Target, a DUF4189 domain-containing protein from Leptotrichiaceae: MMKKIIMLFIIMSFFSFSYYDYYGAIALNLNTGYSGYSYNYRNQYDAERAALRHCGRACRIIVSYKNSCAAVAWSASTGAYGWYSSRNPRNNNLGAKKYCRYRDCQVVSNVCTSW

Starting nanobody: QVQLQESGGGLVQAGDSLRLSCTTSGSIFSRFVMGWFRQAPGEEREFGASIRDDGDTNYADSVKGRFTISRDNAKNTVYLQMNSLKAEDTAVYYCAADPGGGPSMSRYAPYWGQGTQVTVSS

Co-folded model of the target and the binder:
């Protein structure tokens, strides 16, 4: 009986290893292309606030992500932007540039949370 | 600055059709992704449909096959044709405009209309 109780307690301890959700966001100044970001926040609201604080007053949130990565690309000549989010940073760069659509599109942020 | 104004909302019966319109002003409409979102009471705003500047469309599963988004760049207007309306389509419908893009239209779009009420009675 005691061995079964100890084994159950150990198993419960391993299953209590937390699956924290980690939040992040990317902000962009649509006029300048300056970008700020956040990662590993406990909730979406705090992640977005932090990204805006990093980016500055004229910035706006482009994408929020959780337990993942995201990227944003921006075109200085047109003001267009693109975003993509997946756990693959290279695919995010390619996707962000694809959706930005202009040859001068450059990735301005590519960031991951933990998971 | 971009301003959006929705029209065409109203009260209809289940099975009816409605056409919403959204007229833009102030900026270059032809370069924007245009879209429709909706918000039922006590719920979060949800994506409905979007149309890119190249005419490519995307729909939420809940409206696919019943709703059709279109745009008329000469009139700076985007339309939502809503057919076979159901009670669960009851919501405030918002027009949105975005100079950027992604896999789907973002709820972080920078420009929004004031919304138009659609009510579908049984």
């Amino acid at each position: 009986m005691m061995k079964k109780i100890i084994m159950l307690f150990i198993i419960m301890s391993f299953f209590s290893f937390s699956y924290y959700d980690y939040y992040g966001a990317i902000a962009l100044n649509l006029n300048t292309g300056y970008s700020g970001y956040s990662y590993n926040y406990r909730n979406q609201y705090d992640a977005e606030r932090a990204a805006l604080r990093h980016c500055g007053r004229a910035c706006r949130i482009i994408v929020s992500y959780k337990n993942s990565c995201a990227a944003v690309a921006w075109s200085a000549s047109t003001g267009a932007y693109g975003w993509y989010s997946s756990r693959n940073p290279r695919n995010n760069n390619l996707g962000a540039k694809k959706y930005c659509r202009y040859r001068d599109c450059q990735v301005v942020s590519n960031v991951c949370t933990s998971w | 600055q971009v301003q959006l104004q929705e029209s065409g909302g109203g009260l209809v019966q289940a099975g009816d059709s409605l056409r919403l319109s959204c007229t833009t002003s102030g900026s270059i409409f032809s370069r924007f992704v245009m879209g429709w979102f909706r918000q039922a009471p006590g719920e979060e705003r949800e994506f409905g449909a979007s149309i890119r500047d190249d005419g490519d469309t995307n729909y939420a599963d809940s409206v696919k096959g019943r709703f059709t988004i279109s745009r008329d760049n000469a009139k700076n207007t985007v339309y939502l044709q809503m057919n076979s309306l159901k009670a669960e389509d009851t919501a405030v419908y918002y027009c949105a405009a975005d100079p950027g893009g992604g896999p789907s239209m973002s709820r972080y779009a920078p420009y929004w209309g004031q919304g138009t009420q659609v009510t579908v009675s049984s």

Residues are numbered sequentially along each chain, without an antibody scheme. All structures and binding outcomes were computed rather than measured.

The binder's CDR3 lay along the target strand carrying Tyr81, Trp83 and Tyr84, and reached target Glu48 and a second strand, Arg60 to Ser64. CDR2 faced target Arg101. Each variant was built on the best design so far, and edits were kept only where stated.

## Variant 1: F32L

Binder Phe32, in CDR1, had no stable contact with the target. Given F32L, the variant was expected to bind about as well as the starting design. Leucine made no lasting contact either, which probably explains the tie.

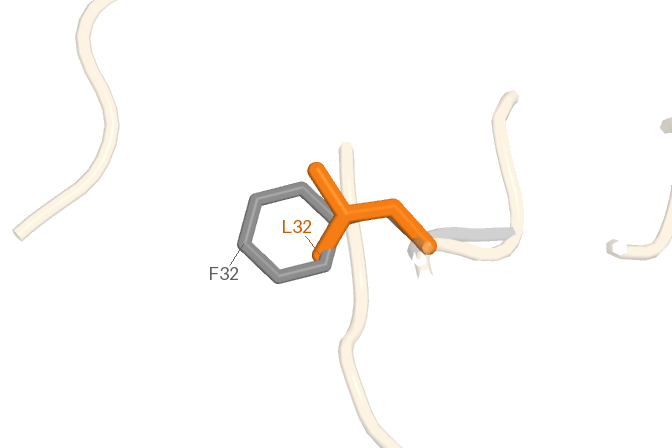
F32L, with the old side chain gray and the new orange; target residues, blue in close-ups, are too distant to appear. Dashes in these pictures mark polar contacts in a single prediction; the text follows the consensus of the predictions, so the two can differ.

## Variant 2: G100Y and S106Y

In CDR3, Gly100 grazed target Tyr81, and Ser106 grazed target Ile62 and Trp83. In predicted binding, the pair was a large step backward. No reliable pose emerged, perhaps because one or both rings lacked room.

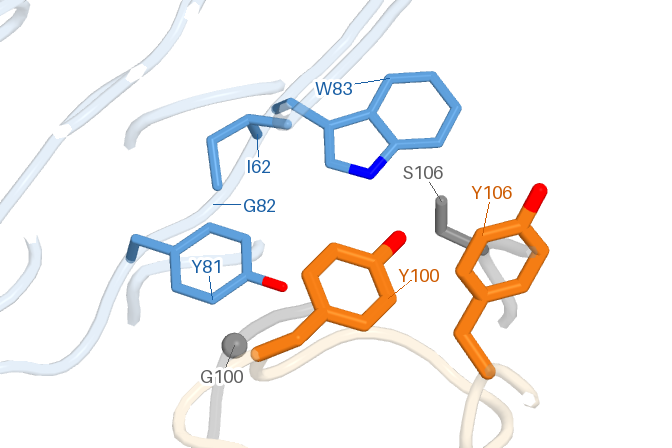
G100Y and S106Y with target Ile62, Tyr81, Gly82 and Trp83.

## Variant 3: G102S

Binder Gly102 lightly touched target Trp83 and Tyr99. Upon G102S, the complex was predicted to form far less readily. The binder could not be placed confidently, suggesting that CDR3 needs glycine's small size or backbone freedom here.

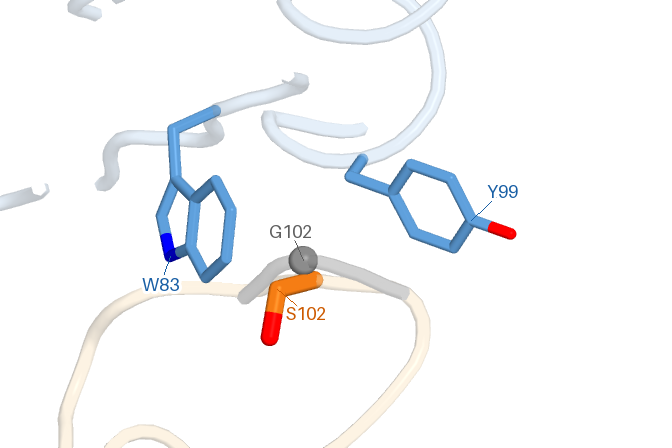
G102S with target Trp83 and Tyr99.

## Variant 4: P110Q

Pro110, late in CDR3, rested against target Arg60. With P110Q, the starting design was expected to be roughly matched. Glutamine only brushed Arg60 and binder Tyr108 lost some contacts, possibly offset by gains that included a salt bridge from binder Asp98 to Arg60.

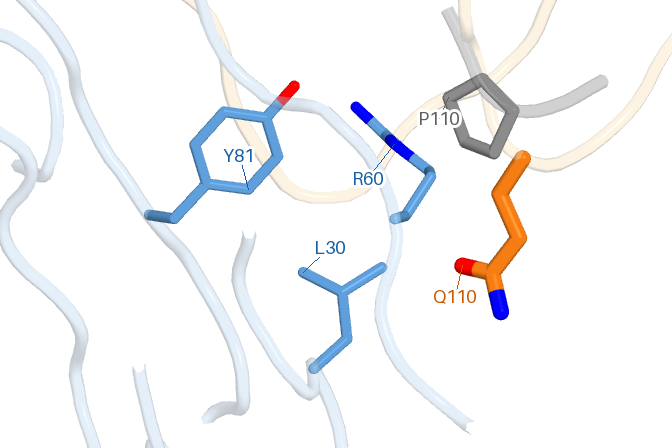
P110Q with target Leu30, Arg60 and Tyr81.

## Variant 5: Y108T

Binder Tyr108 lay against target Glu48, Ile61, Val63 and Ser64, hydrogen bonding to Glu48, Ser64 and, through its backbone, Arg60. Given Y108T, the variant was expected to about equal the starting design. Threonine kept the backbone bond and added hydrogen bonds to target Arg60 and the Ile61 backbone, which may have compensated for the lost ring.

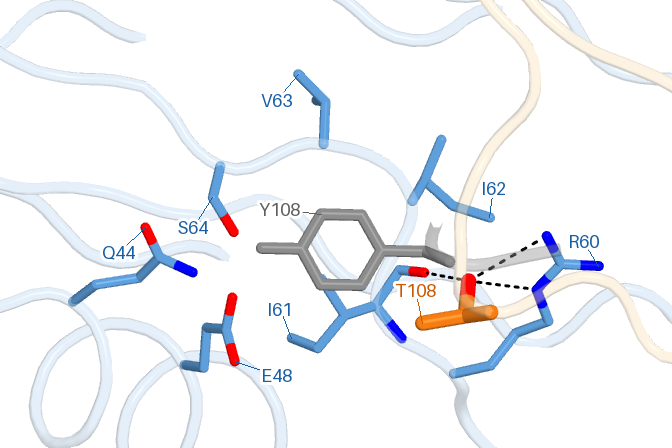
Y108T with target Gln44, Glu48 and Arg60 to Ser64.

## Variant 6: G101W and S104N

Binder Gly101 formed backbone-to-backbone hydrogen bonds with target Tyr81 and Trp83, while binder Ser104 skimmed Trp83. In predicted binding, these edits were a step backward. Tryptophan retained the bonds and leaned on target Tyr99, and asparagine still skimmed Trp83. The contacts do not readily explain the loss.

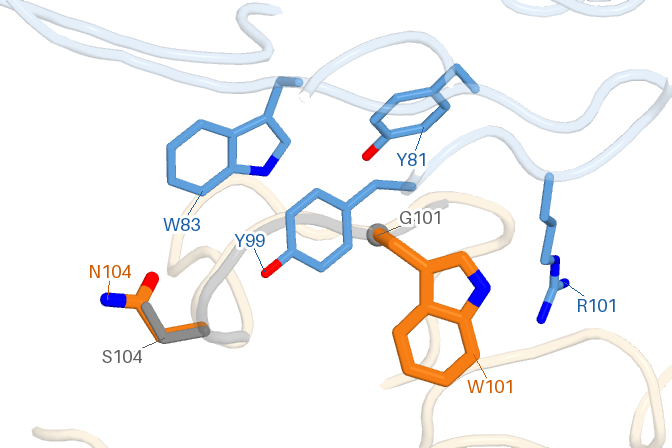
G101W and S104N with target Tyr81, Trp83, Tyr99 and Arg101.

## Variant 7: P99I and G100T

Binder Pro99 made glancing contact with target Ala80, Tyr81 and Arg101, as binder Gly100 did with Tyr81. After both edits, the modelled complex formed less readily. Isoleucine packed against Ala80 and threonine hydrogen bonded to the Tyr81 backbone, but binder Tyr108 lost target Val63 and Ser64. The β-branched side chains may have strained the loop.

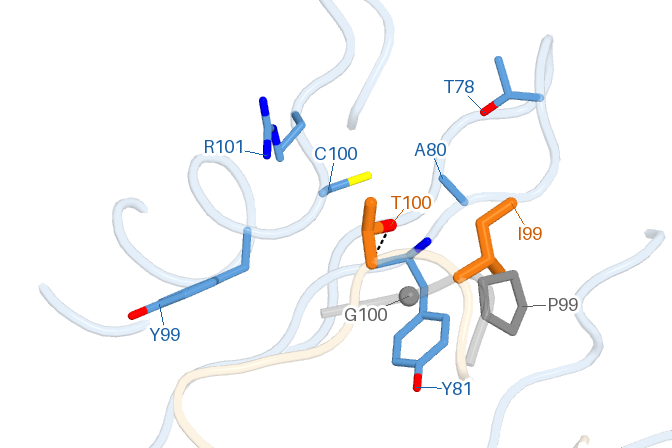
P99I and G100T with target Thr78, Ala80, Tyr81 and Tyr99 to Arg101.

## Variant 8: S104D and P110Q

Binder Ser104 brushed target Trp83, and binder Pro110 sat against target Arg60. With both replaced, the starting design was predicted to be about matched. Both new side chains stayed peripheral, and binder Asp98 again gained contacts as Tyr108 lost some, apparently an even trade.

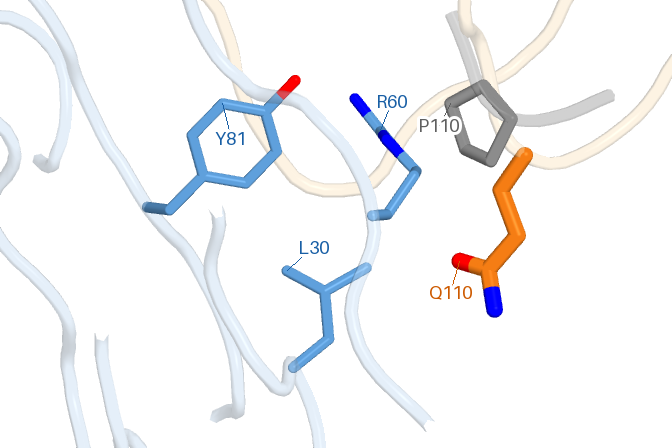
P110Q with target Leu30, Arg60 and Tyr81.

## Variant 9: G101P and Y108N

Binder Gly101 paired with the target backbone at Tyr81 and Trp83, and binder Tyr108 spanned target Glu48 and Ser64. Given these edits, the variant was expected to fall far short of the starting design. Its pose was uncertain. Proline lacks the amide hydrogen used in strand pairing, a plausible cause, though neither edit was tested alone.

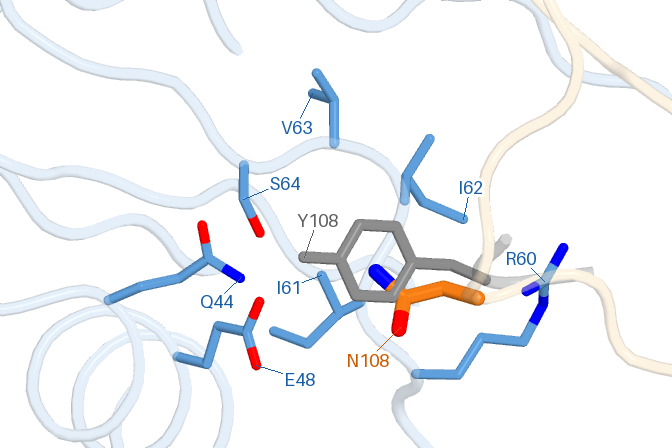
Y108N with target Gln44, Glu48 and Arg60 to Ser64.

## Variant 10: G102I and R107Y

Binder Gly102 just reached target Trp83 and Tyr99, and binder Arg107 just reached target Gln44 and Glu48. For computed binding, the pair was a major setback. No dependable pose resulted. Losing glycine could account for this, as in variant 3, but R107Y may have contributed.

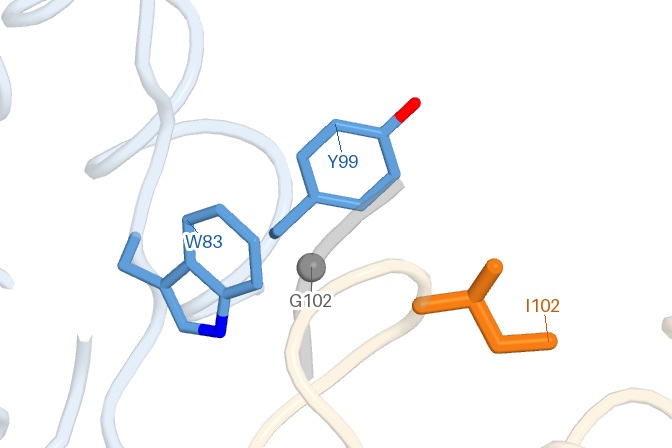
G102I with target Trp83 and Tyr99.

## Variant 11: S106G and Y108K

Binder Ser106 grazed target Ile62 and Trp83, while binder Tyr108 covered target Glu48, Ile61, Val63 and Ser64. Upon these edits, the complex was predicted to form much less readily. Lysine made a salt bridge with Glu48, and glycine held no steady contact. A looser loop, or the cost of partly burying a charge, may have outweighed the bridge.

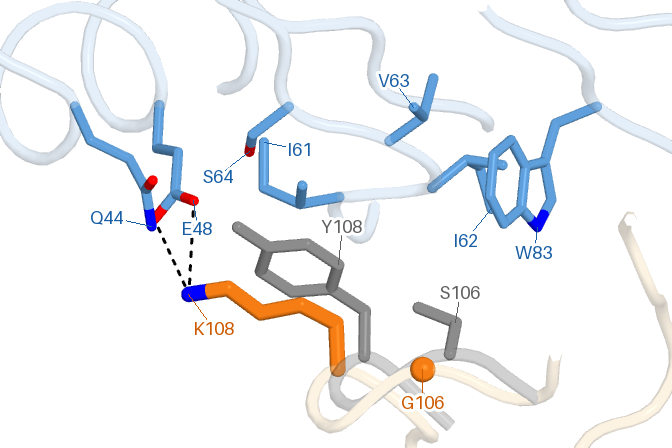
S106G and Y108K with target Glu48, Ile61 to Ser64 and Trp83.

## Variant 12: P103D

Binder Pro103 nestled among target Trp83, Tyr84 and Tyr99. Against P103D, the starting design was expected to be much the better binder. The variant had no trustworthy pose. Proline stacks well on aromatic rings, whereas aspartate would probably shed water there without finding a countercharge.

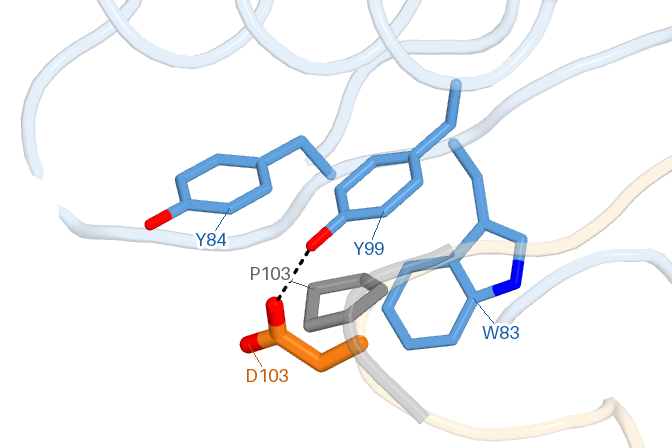
P103D with target Trp83, Tyr84 and Tyr99.

## Variant 13: G101N and G102R

Binder Gly101 bonded to the backbone of target Tyr81 and Trp83, and binder Gly102 skimmed target Trp83 and Tyr99. Given both edits, predicted binding fell far below that of the starting design. No convincing pose was found, possibly because the added side chains disrupted the loop's fit along the strand.

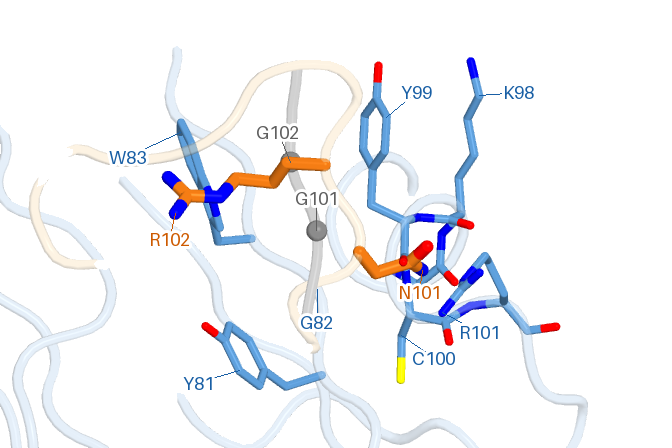
G101N and G102R laid onto the earlier design's pose, with target Tyr81 to Trp83 and Lys97 to Arg101.

## Variant 14: P99R and Y108F

Binder Pro99 lightly touched target Ala80, Tyr81 and Arg101, and binder Tyr108 hydrogen bonded to target Glu48 and Ser64. In predicted binding, the pair was an improvement, and both edits were kept.

Arginine lay against target Leu30 and Gly79, its backbone hydrogen bonding to target Arg101. Phenylalanine gave up the hydroxyl's bonds but still packed against target Glu48 and Ile61. Binder Asp98 also gained its salt bridge to target Arg60. Arginine's longer reach may have helped, but neither edit can be credited alone.

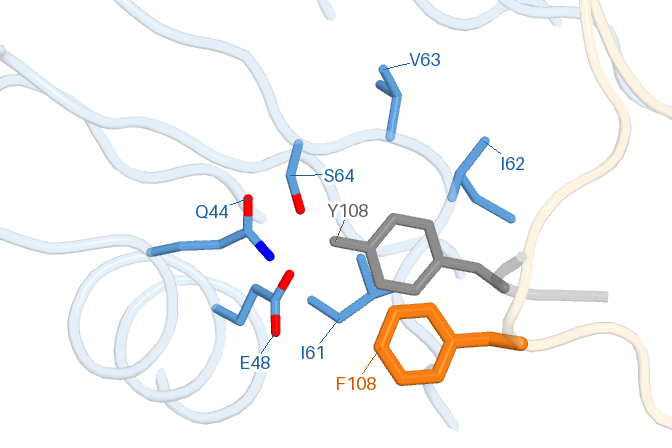
Y108F with target Gln44, Glu48 and Ile61 to Ser64.

## Variant 15: R52F

In the best design so far, CDR2's Arg52 hydrogen bonded to the backbone of target Lys98 and pressed against the likewise positive target Arg101. With R52F, that design was predicted to be outperformed, and the edit was kept.

Phenylalanine packed against target Tyr99 and Arg101, and binder Asp56 gained a salt bridge with target Lys98. The likely benefit was trading charge repulsion for a ring, which suits both aromatic and cationic neighbors.

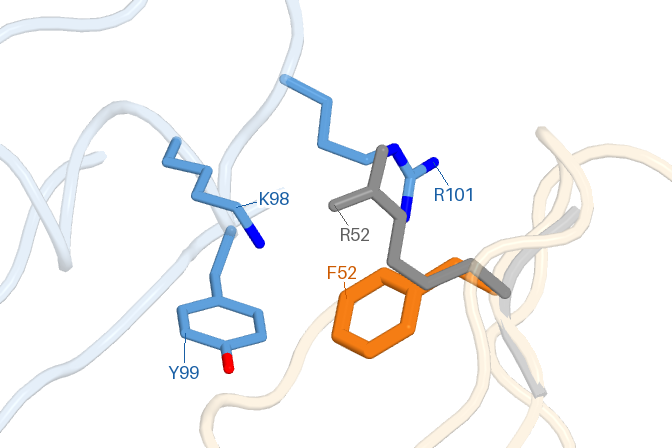
R52F with target Lys98, Tyr99 and Arg101.

## Variant 16: G101R

Binder Gly101 still paired with target Tyr81 and Trp83. Upon G101R, the modelled complex formed far less readily than with the best design so far. The backbone bonds survived, but the side chain lay against target Tyr99 and Arg101, and CDR2 lost contacts with target Lys98, Arg101 and Tyr102. Crowding and repulsion between the arginines were probably responsible.

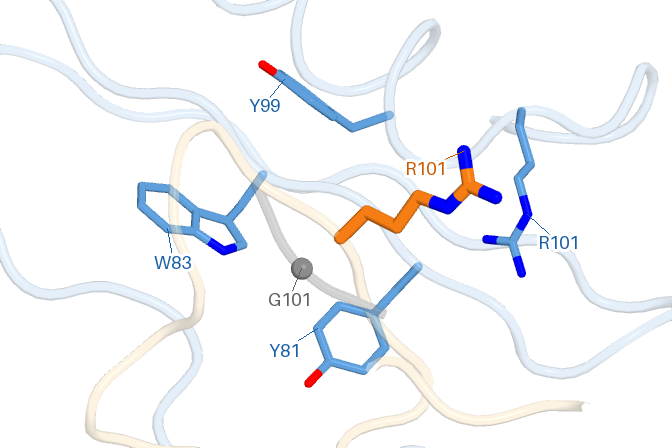
G101R with target Tyr81, Trp83, Tyr99 and Arg101.

## Variant 17: G102S

Binder Gly102, in slight contact with target Trp83 and Tyr99, was again changed to serine. The best design so far was expected to remain by far the better binder. Serine packed against Tyr99 and its backbone bonded to Trp83, but contacts with target Leu30, Lys98 and Tyr99 were lost elsewhere. Even a small side chain seemed to disturb the wider fit.

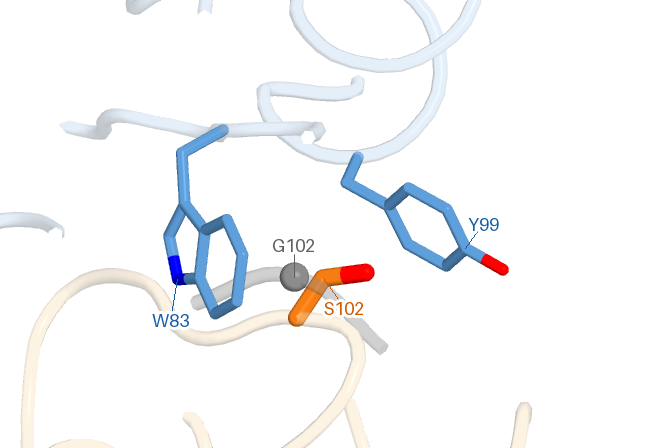
G102S with target Trp83 and Tyr99.

## Overall best design

The best design carried R52F, P99R and Y108F. It had a confidently modelled interface and was predicted to bind far better than the start.

Its sequence: QVQLQESGGGLVQAGDSLRLSCTTSGSIFSRFVMGWFRQAPGEEREFGASIFDDGDTNYADSVKGRFTISRDNAKNTVYLQMNSLKAEDTAVYYCAADRGGGPSMSRFAPYWGQGTQVTVSS

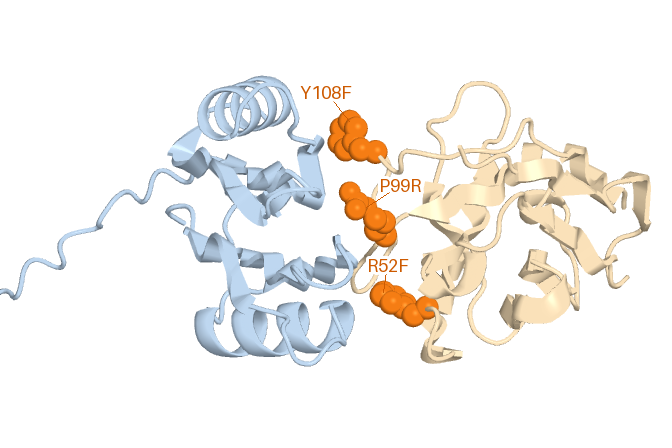
The whole complex, with the target pale blue, the binder pale orange, and the R52F, P99R and Y108F side chains as orange spheres.

## What this target wants

The predictions favored a CDR3 that pairs its backbone with target Tyr81 and Trp83, with glycines at binder positions 100 to 102 and Pro103 against the target's aromatic cluster. Around that core, binder Asp98 and Arg107 supplied opposite charges to target Arg60 and Glu48. A long arginine at binder position 99 and a phenylalanine at 108 were favored together, although threonine was tolerated at 108. In CDR2, the predictions favored an aromatic ring at 52, with Asp53 and Asp56 meeting target Arg101 and Lys98. Binder positions 32 and 110 tolerated the edits tried.

The predictions argued against positive charge at binder positions 52 and 101, beside target Arg101, and against aspartate at 103. Every variant that replaced one of the glycines at 100 to 102 was predicted to bind worse, even when the new side chain added contacts.